A Study of Antibody Recognition of the Sulfurtransferase TusA

A loop cysteine, followed directly by a proline, was the most distinctive residue of this site on the sulfurtransferase TusA. Nearby helices offered a mixture of nonpolar and charged side chains to the binder, an antibody Fv.

The target sequence was: MATVTPDKTLDTSGLNCPLPVLKTKKALEELQPGQILEVISTDPGSKADIPAFCQRTGHELVEMVEEGGKYIYYIRKKG

The starting antibody was: VH: QVQLVQSGAEVKKPGASVKVSCKAFGYTSTDYLIHWVRQAPGQGLEWVGWILMSDDLDNYAQKFQGRVTMTRDTSISTAYMELSRLRSDDTAVYYCARKLFNRKMLDIWGQGTMVTVSS VL: DIQMTQSPSSVSASVGDRVTIACRASESIRSDLNWYQQRPGKAPQLLIYAASSLQSGVPSRFSGSGSGTDFTLTINSLQPEDFATYYCQQDYTYPATFGGGTKLEIK

Co-folded model of the target and the binder:
Amino acid sequence: MATVTPDKTLDTSGLNCPLPVLKTKKALEELQPGQILEVISTDPGSKADIPAFCQRTGHELVEMVEEGGKYIYYIRKKG
Amino acid sequence: QVQLVQSGAEVKKPGASVKVSCKAFGYTSTDYLIHWVRQAPGQGLEWVGWILMSDDLDNYAQKFQGRVTMTRDTSISTAYMELSRLRSDDTAVYYCARKLFNRKMLDIWGQGTMVTVSS
Amino acid sequence: DIQMTQSPSSVSASVGDRVTIACRASESIRSDLNWYQQRPGKAPQLLIYAASSLQSGVPSRFSGSGSGTDFTLTINSLQPEDFATYYCQQDYTYPATFGGGTKLEIK
């Protein structure tokens, strides 16, 4: 169960590498610093791609929840 | 037909760097990844990483973090892999392979580039 | 990292034989398993993706099965051009990992 409230939800279910991370990048471009993006993925590869993307860009991976074949990421846009 | 053509064989000394190119022919879109996979003589296949051709995104195997850099020049449909601080156990054939967006397989492979690291 | 174990490491067979090659993942990879054929001195070529889907241009004597952790490549009625090394590869998560290979030799 997530402990944060997102400002926007991006559902990438059914999509595989590199699409979850690419769409995450594009969605974050639309947010203001400090806002939180919820990213939903069914691609296990996203468990490597999303954290690496956040580390590379400076966006904060606030929380990751794994349940029911879904991987849910809460990402705070860097200020 | 689509094919990937790689640069020629390289002989390097320990501590040097090598940069291998992989040019795509017959396909000008950038909606694909280039994966790099290596094969030491007489050994199996080992994944090095990938670079996305449409954007500045990449993913490297932990073993190669800090030593590998993958780049691209979309104007000539070419991907590059540079491996630095070479050592003898980097001797291998380096393959590039294409993965189309939203697919989970490497459908087209380059011919391979032999990199030999020896004193 | 997900380890992929292939067996046998080599197999000797005659033209016309049926050969089965096994691949086991250290944890479930669903059906995200590919098979590649590598002839001596050549690059790998995709045979099967998603465990059982035959790549375009691959002869129907090749088939794949399995899900979860246990997968099989079957070659019915071997032909001379099938003597090669076969690799499984999981595309479930990164790093992408390959089995150690199965060398298919003429008897």

All structures and binding effects were computed with a model rather than measured. Numbering is sequential along each chain. Antibody residues are marked heavy-chain or light-chain, and unmarked residues belong to TusA. Each design was made from, and compared with, the best so far, called the incumbent.

1. Heavy-chain D55->W was paired with heavy-chain K99->Q. The aspartate had lain against L22 and formed salt bridges with K25 and K26, while the lysine grazed C17. Scoring suggested better binding, and this design became the incumbent. Tryptophan rested on K25, F53 and T57, and glutamine hydrogen-bonded to the C17 backbone. Nonpolar burial may have outweighed the lost salt bridges, though either replacement could have contributed.

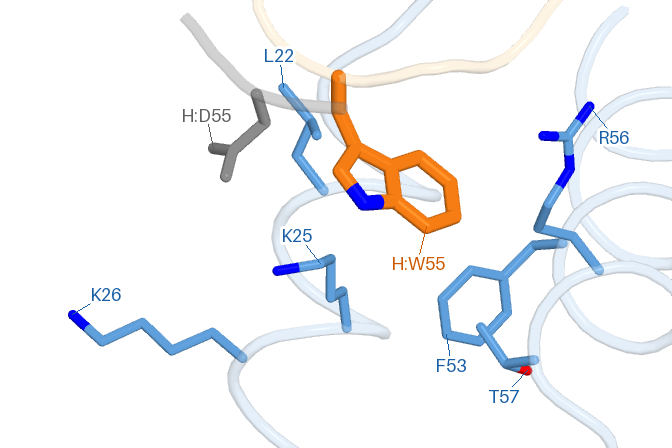
Heavy-chain D55->W is shown near K25, F53 and T57, with the old side chain gray, the new orange and target residues blue. These views use one predicted model apiece and draw its polar contacts as dashes; the text counts only contacts that most of the models share.

2. Heavy-chain L33->F and light-chain Y92->F replaced residues lying against P18 and P44, respectively. This binder was predicted to bind far more weakly than the incumbent. Both proline contacts survived and heavy-chain F33 reached C17, but heavy-chain N102 lost its backbone hydrogen bond to that cysteine. The larger ring may have crowded the loop.

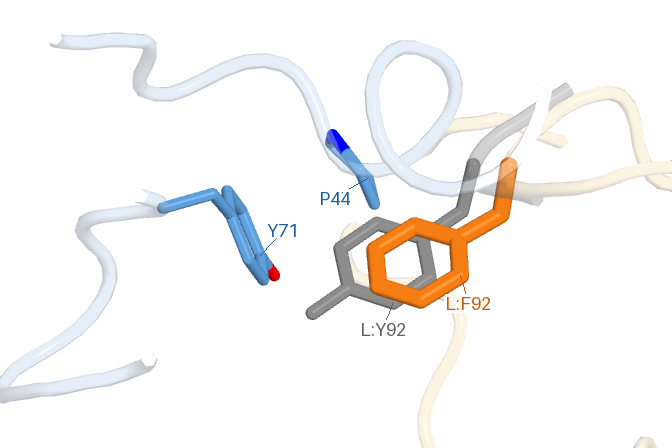
Light-chain Y92->F is shown with P44 and Y71.

3. Heavy-chain L33->Y and heavy-chain L57->Y replaced one leucine touching P18 and another touching V21 and A52. Incorporating both was expected to reduce affinity sharply. The tyrosines hydrogen-bonded to the backbones of C17 and D49, respectively, yet heavy-chain N102 again lost its bond to C17. New hydrogen bonds apparently could not compensate for a disturbed fit.

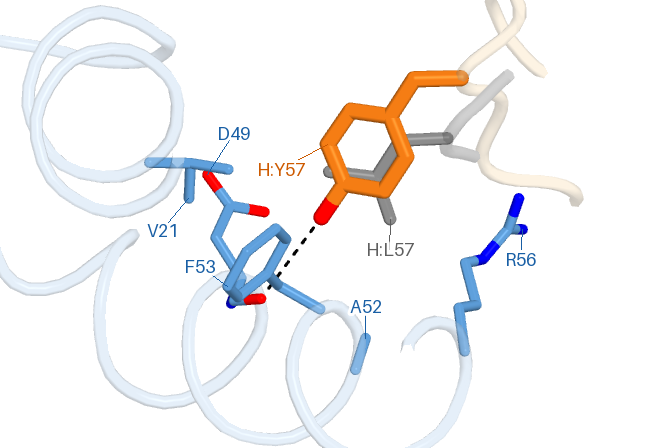
Heavy-chain L57->Y is shown with V21, D49 and R56.

4. Heavy-chain L52->W accompanied heavy-chain W55->K. The leucine had contacted P18 and L22, and the tryptophan K25, F53 and T57. The computed verdict was strongly unfavorable. The antibody could not be placed reliably, so no contacts were available to explain it. Crowding near P18 and loss of aromatic packing were both plausible.

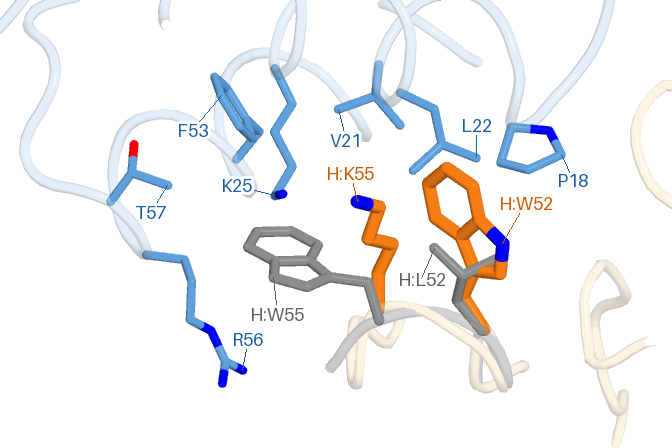
Heavy-chain W55->K and L52->W are overlaid on the earlier design's pose near P18, L22, K25 and F53.

5. Heavy-chain L57->Y, at the contact with V21 and A52, came with light-chain Y92->M, at P44. Scoring suggested poorer binding. Methionine still met P44, while the new tyrosine reached V21, F53, R56 and the D49 backbone. As in design 3, heavy-chain W55 left T57 and picked up L22, suggesting that the tyrosine displaced its neighbor.

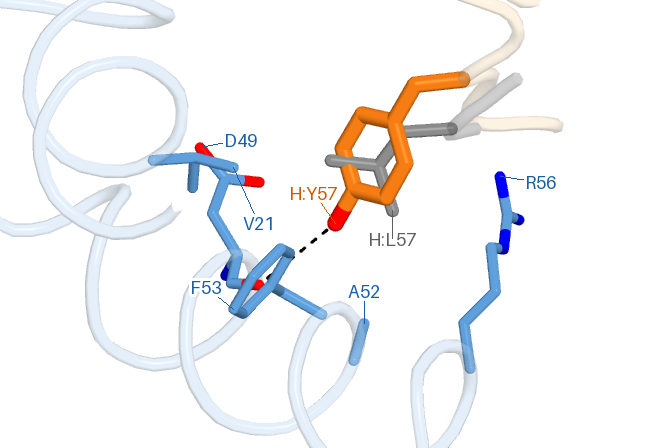
Heavy-chain L57->Y is shown among V21, D49, F53 and R56.

6. Heavy-chain L52->V was combined with heavy-chain N102->G. The leucine had touched P18 and L22, while the asparagine had touched L19 and hydrogen-bonded to the N16 and C17 backbones. The modelled binding was weaker than the incumbent's. Valine kept only P18, and glycine only the backbone bond to C17. Both residues were probably too short to fill their sites.

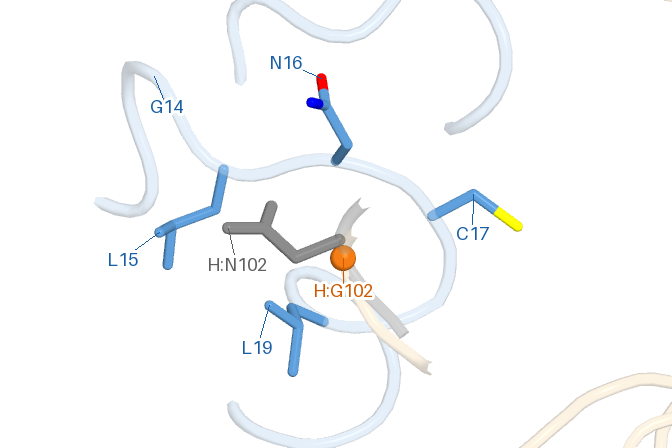
Heavy-chain N102->G is shown with N16, C17 and L19.

7. Heavy-chain D56->Q and heavy-chain L57->I changed adjacent residues. The aspartate had held R56 by a salt bridge and a backbone hydrogen bond, and the leucine had met V21 and A52. The pair was predicted to lower affinity. Glutamine found no lasting partner, and isoleucine lay against F53 instead. Lost charge pairing, altered packing or both could have been responsible.

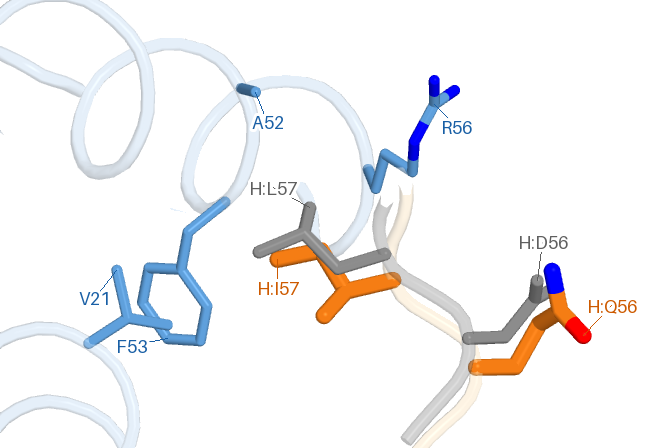
Heavy-chain D56->Q and L57->I are shown with V21, A52, F53 and R56.

8. Heavy-chain L33->K and light-chain R30->H replaced a leucine resting on P18 and an arginine hydrogen-bonded to the T42 backbone. The predicted effect on binding was very unfavorable. No dependable arrangement of the complex emerged. Burying a charge against proline would probably be costly, but there were no contacts to confirm this.

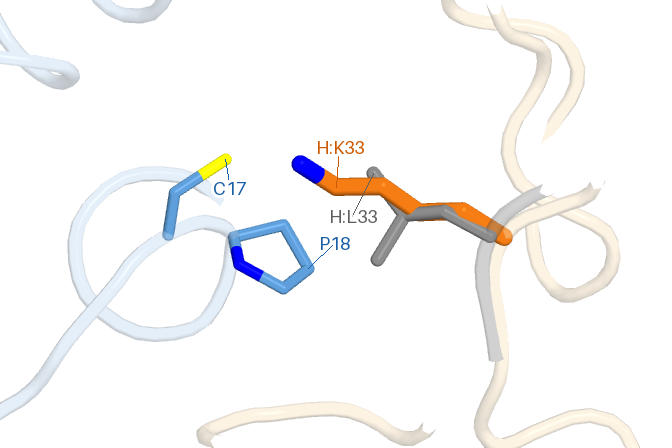
Heavy-chain L33->K is shown with C17 and P18.

9. Heavy-chain N59->F replaced an asparagine that only brushed A48 and D49. The calculation suggested better binding, and this design became the incumbent. Phenylalanine settled against A48. Alanine's methyl group offers no hydrogen bond, so a nonpolar ring probably suited it better than a loosely engaged amide.

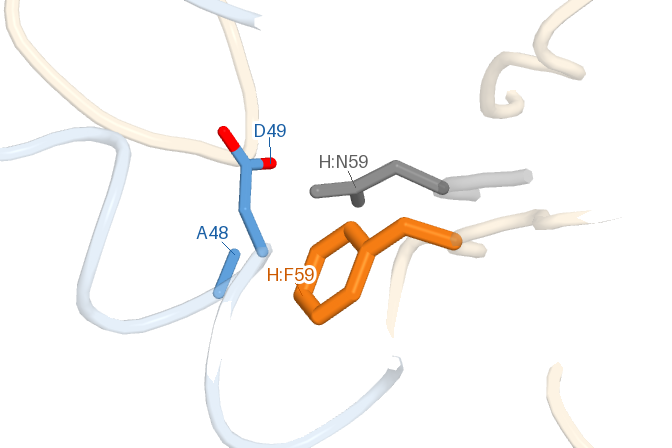
Heavy-chain N59->F is shown with A48 and D49.

10. Heavy-chain L52->F was joined by light-chain Y92->H. The leucine had touched P18, while the tyrosine lay on P44 and shared a backbone hydrogen bond with G45. This binder was computed to bind much more weakly than the incumbent. Histidine kept both interactions and phenylalanine added V21, but heavy-chain F101 lost L19. These small shifts did not explain so large a decline.

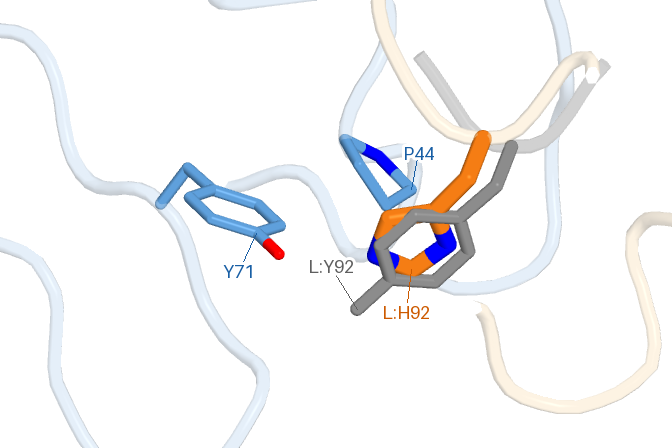
Light-chain Y92->H is shown with P44 and Y71.

11. Heavy-chain L52->M and heavy-chain S54->V replaced the leucine on P18 and a serine that skimmed L22. Incorporating them was expected to leave affinity about the same, so the incumbent stayed. Methionine kept P18, and both new residues met L22. Flexible methionine may have been a fair substitute for leucine, but the added contacts brought no evident benefit.

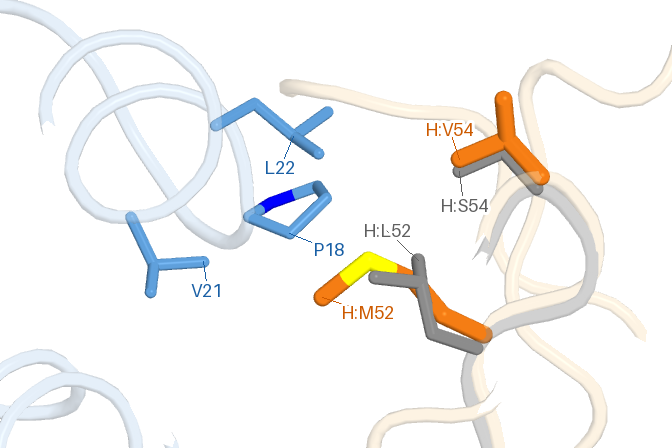
Heavy-chain L52->M and S54->V are shown with P18, V21 and L22.

12. Heavy-chain D58->T came with the reversion heavy-chain Q99->K. The aspartate had formed a salt bridge with R56, and the glutamine a hydrogen bond to the C17 backbone. The computed call was favorable, making this the incumbent. Threonine scarcely reached A52 and lysine had no stable contact, while heavy-chain L57 now leaned on R56. That repacking may have helped, but the contacts explained the gain poorly.

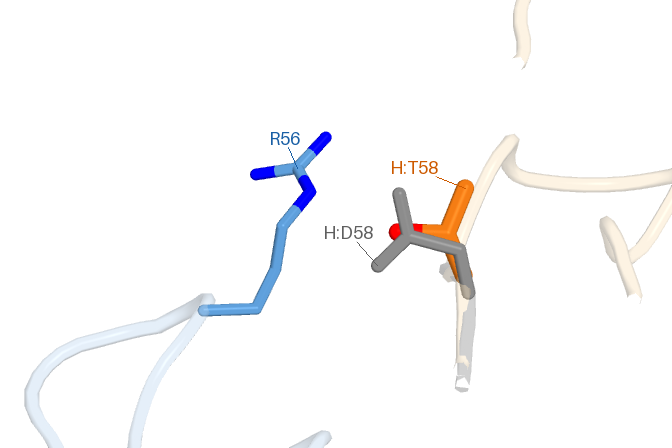
Heavy-chain D58->T is shown with R56.

13. Heavy-chain W55->D alone replaced the ring spanning K25, F53, R56 and T57. Scoring pointed to poorer binding. Aspartate touched L22 and formed a salt bridge with K25, while heavy-chain D56 switched its own bridge from R56 to K25. This isolated change suggested that broad aromatic packing was worth more here than charge pairing, for which water competes.

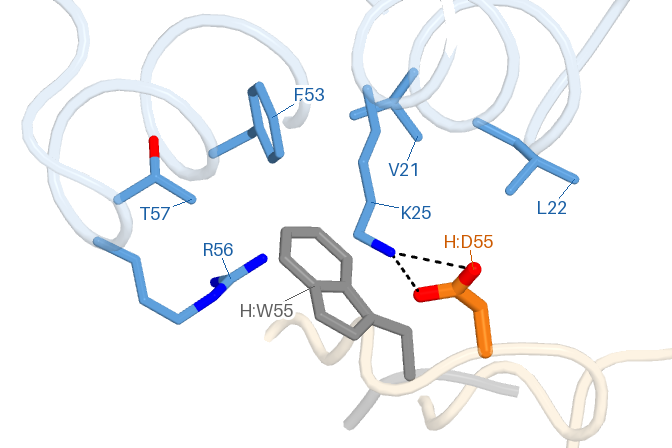
Heavy-chain W55->D is shown with K25, F53, R56 and T57.

14. Heavy-chain W55->D, replacing that same ring, was paired with light-chain S53->N, whose serine had no persistent target contact. Binding was predicted to be weaker than the incumbent's. Aspartate again met L22 and K25, and asparagine remained unengaged. The missing tryptophan was the likely cause, given design 13.

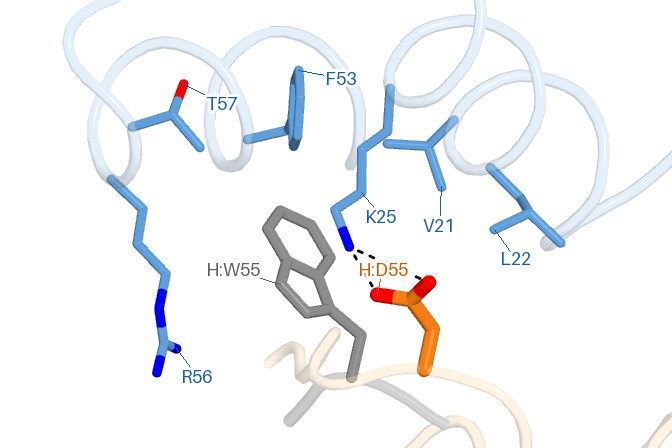
Heavy-chain W55->D is shown near L22, K25 and F53.

15. Heavy-chain W55->D and heavy-chain N102->D replaced the ring over K25, F53, R56 and T57 and the asparagine engaging N16, C17 and L19. Together they were expected to reduce affinity. Heavy-chain D55 bridged to both K25 and K26, but heavy-chain D102 only grazed N16 and C17. An aspartate side chain cannot donate a hydrogen bond as asparagine does, which may explain the loosened contact with the loop.

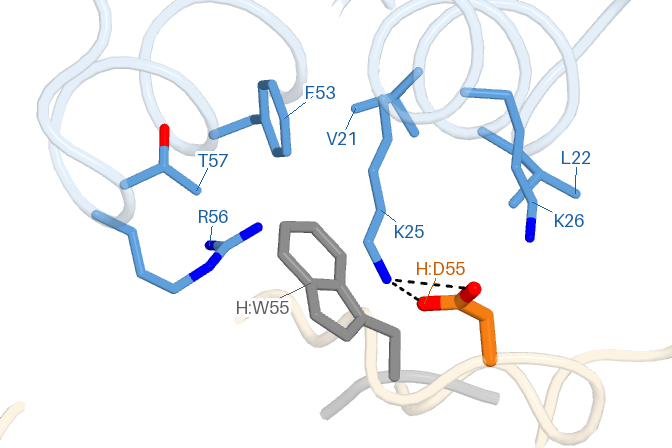
Heavy-chain W55->D is shown with L22, K25, K26 and F53.

16. Heavy-chain N102->D was combined with light-chain D32->Y. The asparagine had engaged N16, C17 and L19, whereas the light-chain aspartate had no regular partner. The modelled effect was strongly unfavorable. Heavy-chain D102 kept only a glancing contact with N16. The tyrosine reached P44, but light-chain R30 lost that proline, and heavy-chain L33 and light-chain Y94 both lost C17. Either replacement may have unsettled the fit.

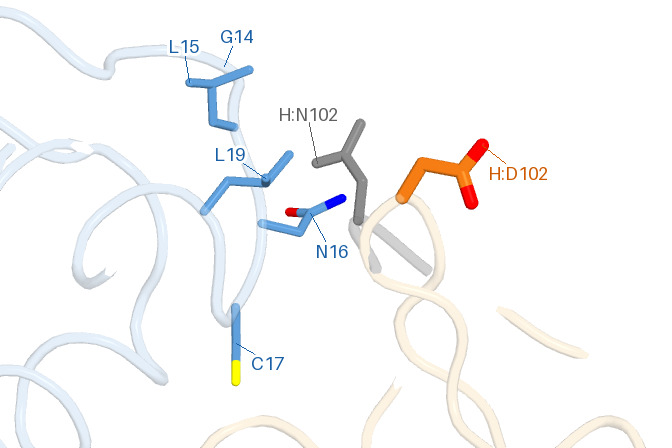
Heavy-chain N102->D is shown with N16, C17 and L19.

17. Heavy-chain L52->V alone shortened the side chain resting on P18. The calculation suggested poorer binding. Valine still touched P18, but heavy-chain L33 lost C17, and heavy-chain W55 and heavy-chain L57 both lost R56. Leucine's length probably helped to position the surrounding residues.

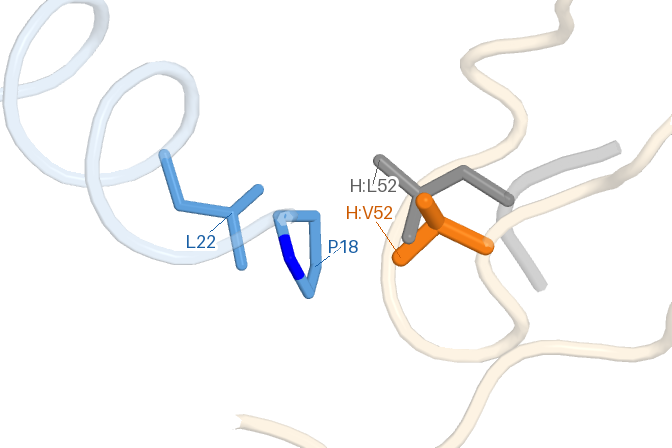
Heavy-chain L52->V is shown with P18 and L22.

18. Heavy-chain L52->V and heavy-chain K99->Q replaced the leucine on P18 and a lysine without a lasting contact. The predicted effect on binding was unfavorable. Valine kept P18 and glutamine bonded to the C17 backbone, but heavy-chain W55 lost R56 and T57. The restored hydrogen bond apparently did not offset the shorter side chain.

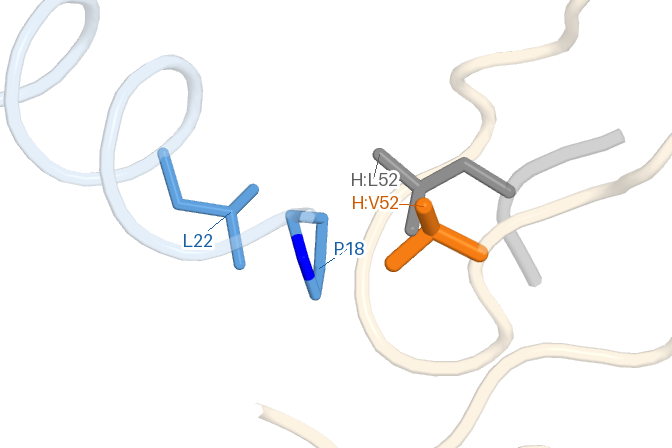
Heavy-chain L52->V is shown beside P18 and L22.

Design 12 was the best overall, with a confidently modelled interface and far better predicted binding than the start. It carried heavy-chain D55->W, D58->T and N59->F, while heavy-chain position 99 had returned to lysine.

Its sequence was: VH: QVQLVQSGAEVKKPGASVKVSCKAFGYTSTDYLIHWVRQAPGQGLEWVGWILMSWDLTFYAQKFQGRVTMTRDTSISTAYMELSRLRSDDTAVYYCARKLFNRKMLDIWGQGTMVTVSS VL: DIQMTQSPSSVSASVGDRVTIACRASESIRSDLNWYQQRPGKAPQLLIYAASSLQSGVPSRFSGSGSGTDFTLTINSLQPEDFATYYCQQDYTYPATFGGGTKLEIK

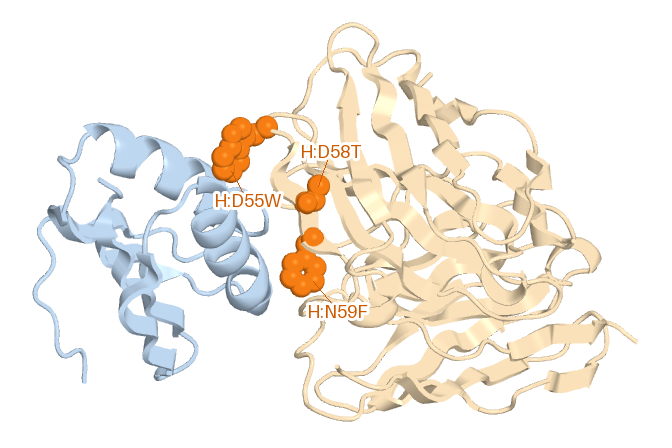
The whole final complex is shown with TusA pale blue, the antibody pale orange and side chains differing from the start as orange spheres.

Against the TusA helices, the predictions favored aromatic packing: heavy-chain W55 across K25, F53, R56 and T57, and heavy-chain F59 on A48. Single replacements supported both. Between them, the best design kept acidic heavy-chain D56 against R56 and aliphatic heavy-chain L57 against A52, F53 and R56.

Around C17 and P18, the predictions favored medium-sized nonpolar residues at heavy-chain positions 33 and 52, and a neutral hydrogen-bond donor at heavy-chain position 102, although of these only position 52 was varied alone. Heavy-chain F101 covered P18, L19 and L22, heavy-chain K104 paired with D43, and light-chain Y94 met C17 and A48, but none was varied. Light-chain R30 and light-chain Y92 held the loop around P44 and were changed only in pairs with other positions.

The predictions argued most directly against aspartate at heavy-chain position 55 and valine at heavy-chain position 52. Paired replacements also cautioned against rings at heavy-chain positions 33, 52 and 57, and charges at heavy-chain positions 33 and 102. Added hydrogen bonds and salt bridges were no assurance of better predicted binding when the neighboring residues lost their packing.